# Side-chain preferences at the surface of a DUF6668 family protein

A binder for this site has to cover the hydrophobic side chains of helices and proline-rich loops while accommodating the charged and polar groups scattered among them. The target is a DUF6668 family protein from an unclassified Actinomyces, possibly a single domain of it, and the binder is a 64-residue miniprotein with three helices.

Target sequence: MPIPPPPAVVAARPWAPGVDGLTVRRHIRRSTVDGAPLLWIVGAHGGAGTSTWAHLLGAGDAGAAWPQHVNPTRLLSIVVCCRSTAAGLRAAQDVAIEWASGALPGQLVGLVVGADAPGRLPRELRDQLQITSGAFPHCVFVPWQAHWRFAKENDVNADHSRRINKIAATVAAWTERILG

Starting binder: MPKGYFELFADVIRETGSDDEDEIIELAVDEYLKERKIRDDKKTREKYKKKFSKSFDFFVERQR

Every statement about binding here rests on computed assessments of predicted structures, with nothing measured. Each candidate carries one swap and is compared with its parent, the best design up to that point.

## The face of helix 1

R14E, in binder helix 1, is predicted to bind more tightly. The arginine only grazes target A100, whereas the glutamate forms a salt bridge with target R13, as binder D11 now does too. Turning a positive charge negative near a target arginine plausibly accounts for the gain. This candidate becomes the parent.

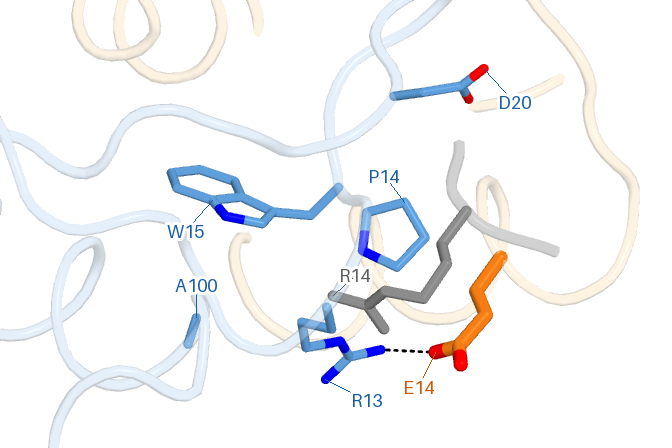
Binder swap R14E near target R13, P14 and A100, with the old side chain gray, the new one orange and target residues blue. In every panel, a dashed line is a polar contact in that particular model; the text counts only contacts that most of the models share.

With Y5F, earlier in the same helix, the design ranks worse. Phenylalanine keeps the packing on target I131 and G134 and the backbone hydrogen bond to G134, but loses contact with A135 and the hydrogen bonds to Q93 and the I131 backbone. A bulky ring with no polar group may be a poor match for these polar neighbours.

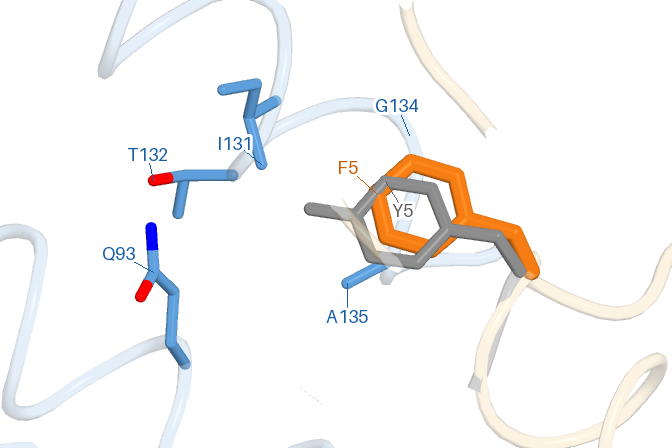
Binder swap Y5F beside target Q93, I131, G134 and A135.

I13L, also in helix 1, is predicted to bind more weakly. Both isomers rest on target W15, so the local contacts offer no explanation, although binder F59 loses its contact with target I97.

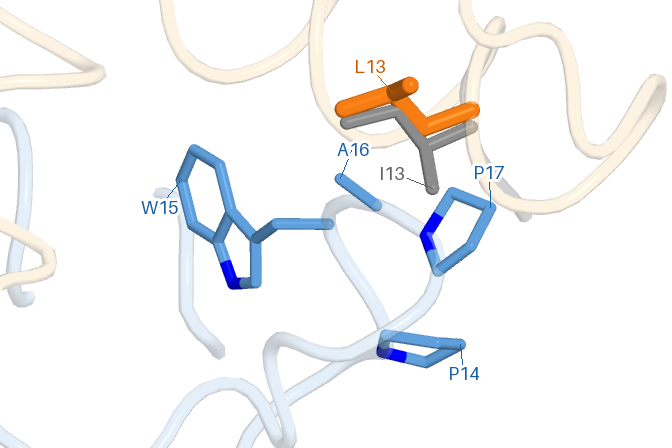
Binder swap I13L beside target W15, A16 and P17.

The helix 1 swap F6M is predicted to be severely damaging. The phenylalanine lies against target Q93, A96, I97 and A135, and with methionine the binder cannot be placed with confidence. This largely hydrophobic patch probably needs a broad, rigid ring, which a flexible chain cannot imitate.

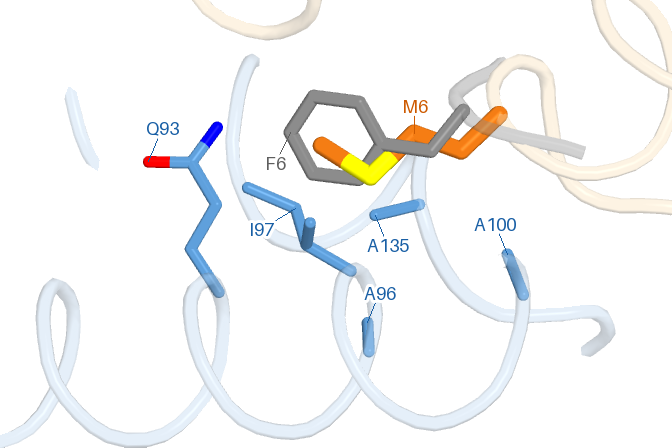
Binder swap F6M among target Q93, A96, I97 and A135.

## The chain ends and helix 3

At the binder's C-terminus, R64W ranks far worse. The arginine hardly reaches target R25, yet the tryptophan candidate has no reliable pose. So marginal a contact does not explain so large an effect.

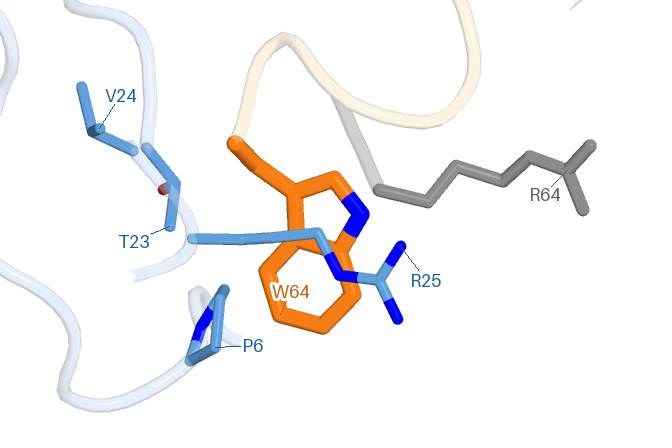
Binder swap R64W, overlaid on the parent's pose, near target T23, V24 and R25.

Q63N, at the end of helix 3, is predicted to bind worse. Glutamine touches target W15 and L22, while asparagine reaches only W15, and binder F59 again loses target I97. The amide survives, so the shorter reach may be responsible.

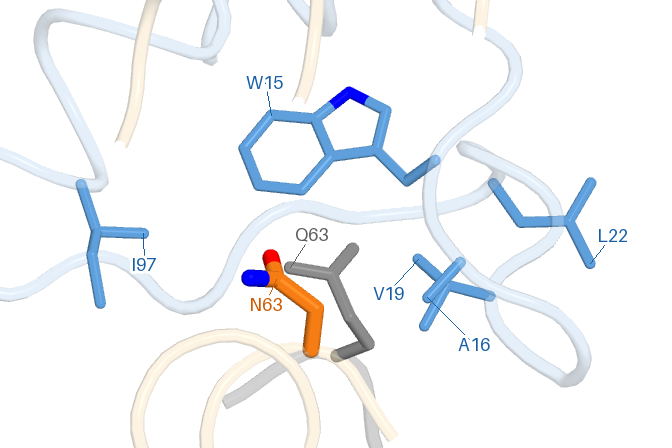
Binder swap Q63N near target W15, L22 and I97.

In the binder's N-terminal loop, P2F also ranks worse. Either residue sits against target P137 and H138. The larger ring finds no new partner, and the contacts leave the decline unexplained.

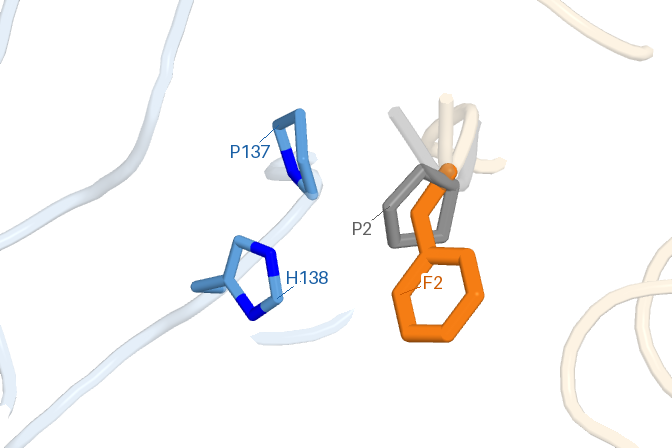
Binder swap P2F against target P137 and H138.

Back in helix 3, Q63I is predicted to bind more weakly. Isoleucine retains the packing on target W15 and L22, so touching these residues is evidently not enough. Glutamine's combination of length and a polar tip may be what suits this position.

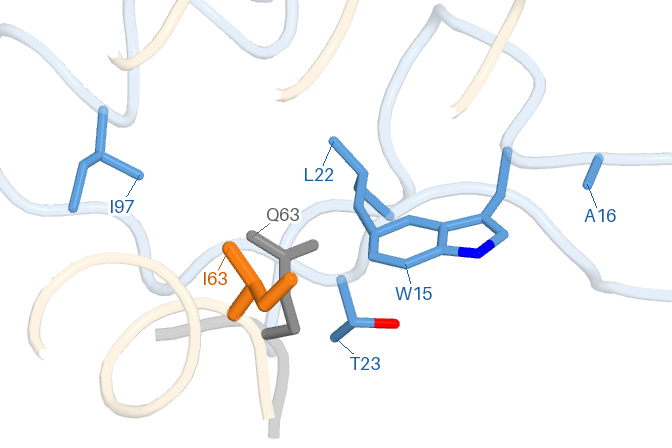
Binder swap Q63I near target W15, L22 and I97.

F58L, in the same helix, is predicted to bind much worse. The parent's ring lies on target R90 and Q93, and the leucine candidate yields no dependable pose. A flat aromatic face probably covers these long side chains better than a smaller, branched group.

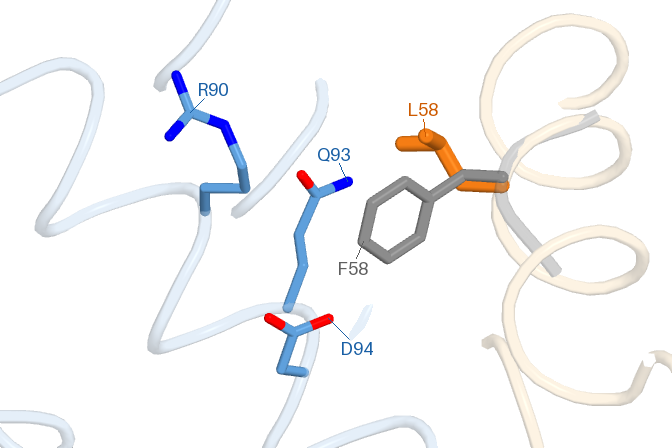
Binder swap F58L, overlaid on the parent's pose, beside target R90, Q93 and D94.

## Polar groups on the target helices

Y5N, in binder helix 1, is predicted to be advantageous. Asparagine keeps the backbone hydrogen bond and packing with target G134, but gives up tyrosine's contacts with Q93, I131 and A135. Those contacts are therefore dispensable, and their loss cannot by itself explain Y5F. Perhaps this position prefers a polar group and gains little from a ring, though the contacts do not show why asparagine comes out ahead. The swap is carried forward alongside R14E.

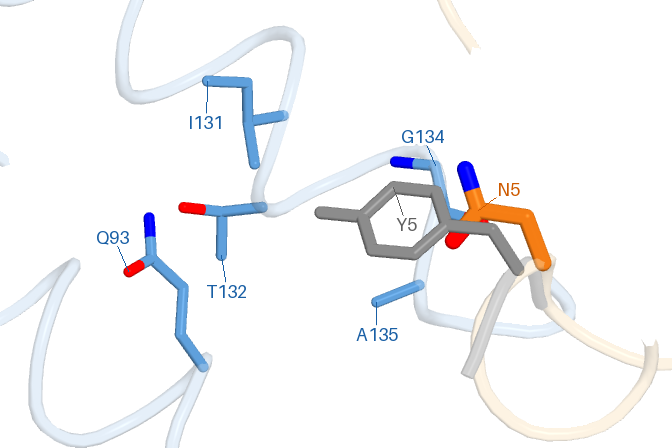
Binder swap Y5N beside target Q93, I131, G134 and A135.

In helix 3, R62L ranks better. The arginine forms a salt bridge with target D94 and packs on R90 and I97, but brings its positive charge close to that of R90. Leucine packs on R90, Q93 and I97, and binder F59 regains the contact with target I97 that lapsed with Y5N. Relief of repulsion and better hydrophobic packing seem to outweigh the lost salt bridge. This candidate is the new parent.

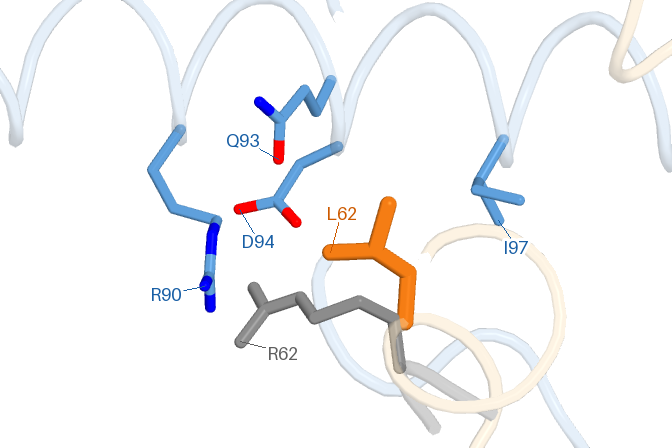
Binder swap R62L among target R90, Q93, D94 and I97.

## The surface around target I97

Q63L, next along helix 3, is predicted to be strongly damaging. In this parent the glutamine contacts target L22 and I97, while leucine leaves the binder's placement uncertain. As with isoleucine, hydrophobic neighbours do not guarantee that a hydrophobic swap will help, consistent with a preference for glutamine's shape and polarity.

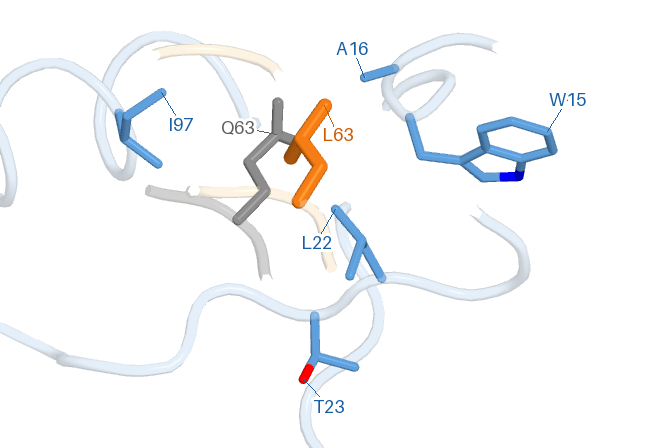
Binder swap Q63L, overlaid on the parent's pose, near target W15, L22 and I97.

The helix 3 swap F58Y is predicted to be tolerated, ranking about level with the parent, which stays in place. Both rings pack on target Q93 and I131. Set beside F58L, this suggests that the aromatic ring matters and the hydroxyl adds little.

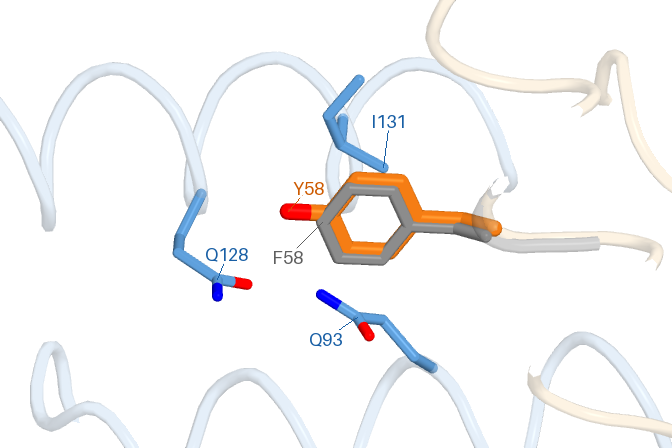
Binder swap F58Y beside target Q93, Q128 and I131.

With F59S, also in helix 3, the design is predicted to bind far more weakly. Phenylalanine spans target A16 and I97, whereas serine makes no consistent contact. The pose shifts, with binder I13 leaving target P17 and binder L62 leaving target Q93 and I97. The ring thus appears to anchor the surrounding interface.

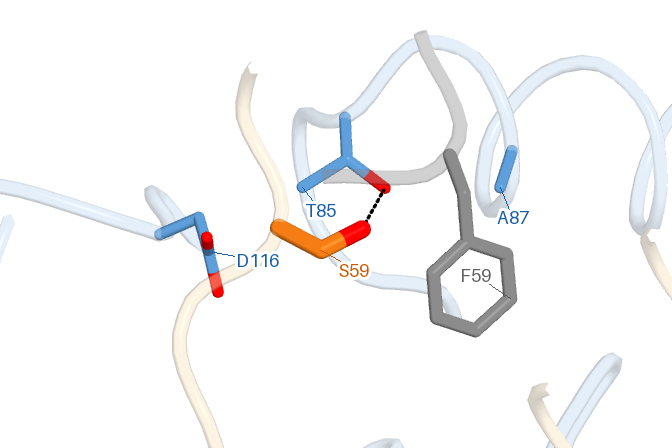
Binder swap F59S, with the old binder overlaid on the new pose, shown with target T85, A87 and D116.

E7P, in helix 1, ranks worse. Glutamate hydrogen-bonds to target W99 and packs on W99 and A100, but proline keeps only A100. Binder I13 and F56 gain contact with target W15, while binder L62 loses target I97. The missing hydrogen bond is a likely cost, and proline may also strain the helix.

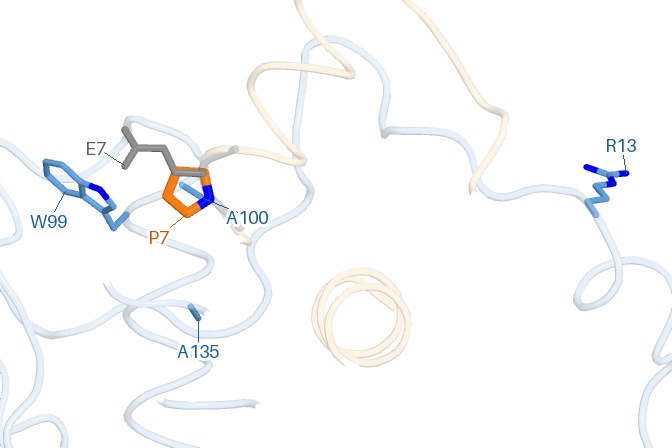
Binder swap E7P near target W99 and A100.

## What the target asks of a binder

The best design combines R14E, Y5N and R62L, and is predicted to bind far more tightly than the starting sequence, with a confidently modelled interface.

Final binder: MPKGNFELFADVIEETGSDDEDEIIELAVDEYLKERKIRDDKKTREKYKKKFSKSFDFFVELQR

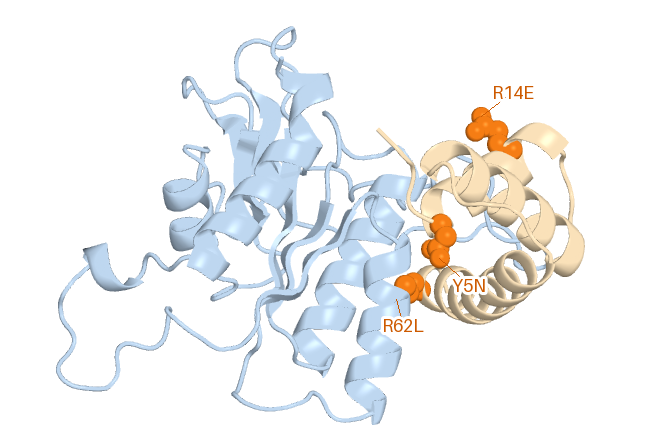
The whole final complex, with the target pale blue, the binder pale orange and side chains that differ from the start as orange spheres.

The predictions favor a hydrophobic centre built around target I97. Binder F6 and F59 supply rings on that residue, L62 packs on it without bringing a charge near target R90, and binder position 58 takes phenylalanine or tyrosine against target Q93 and I131.

Around this centre, they favor specific polar side chains: binder E14, supported by D11, opposite target R13, binder E7 at target W99, a small asparagine at binder position 5 beside target G134, and glutamine at binder position 63. Binder P2, I13 and R64 are also preferred to the single alternative tried for each, for reasons that remain unclear.

The computed results argue against non-aromatic replacements for the central rings, positive charges near target R13 or R90, proline at binder position 7, and extra hydrophobicity at binder positions 5, 63 and 64.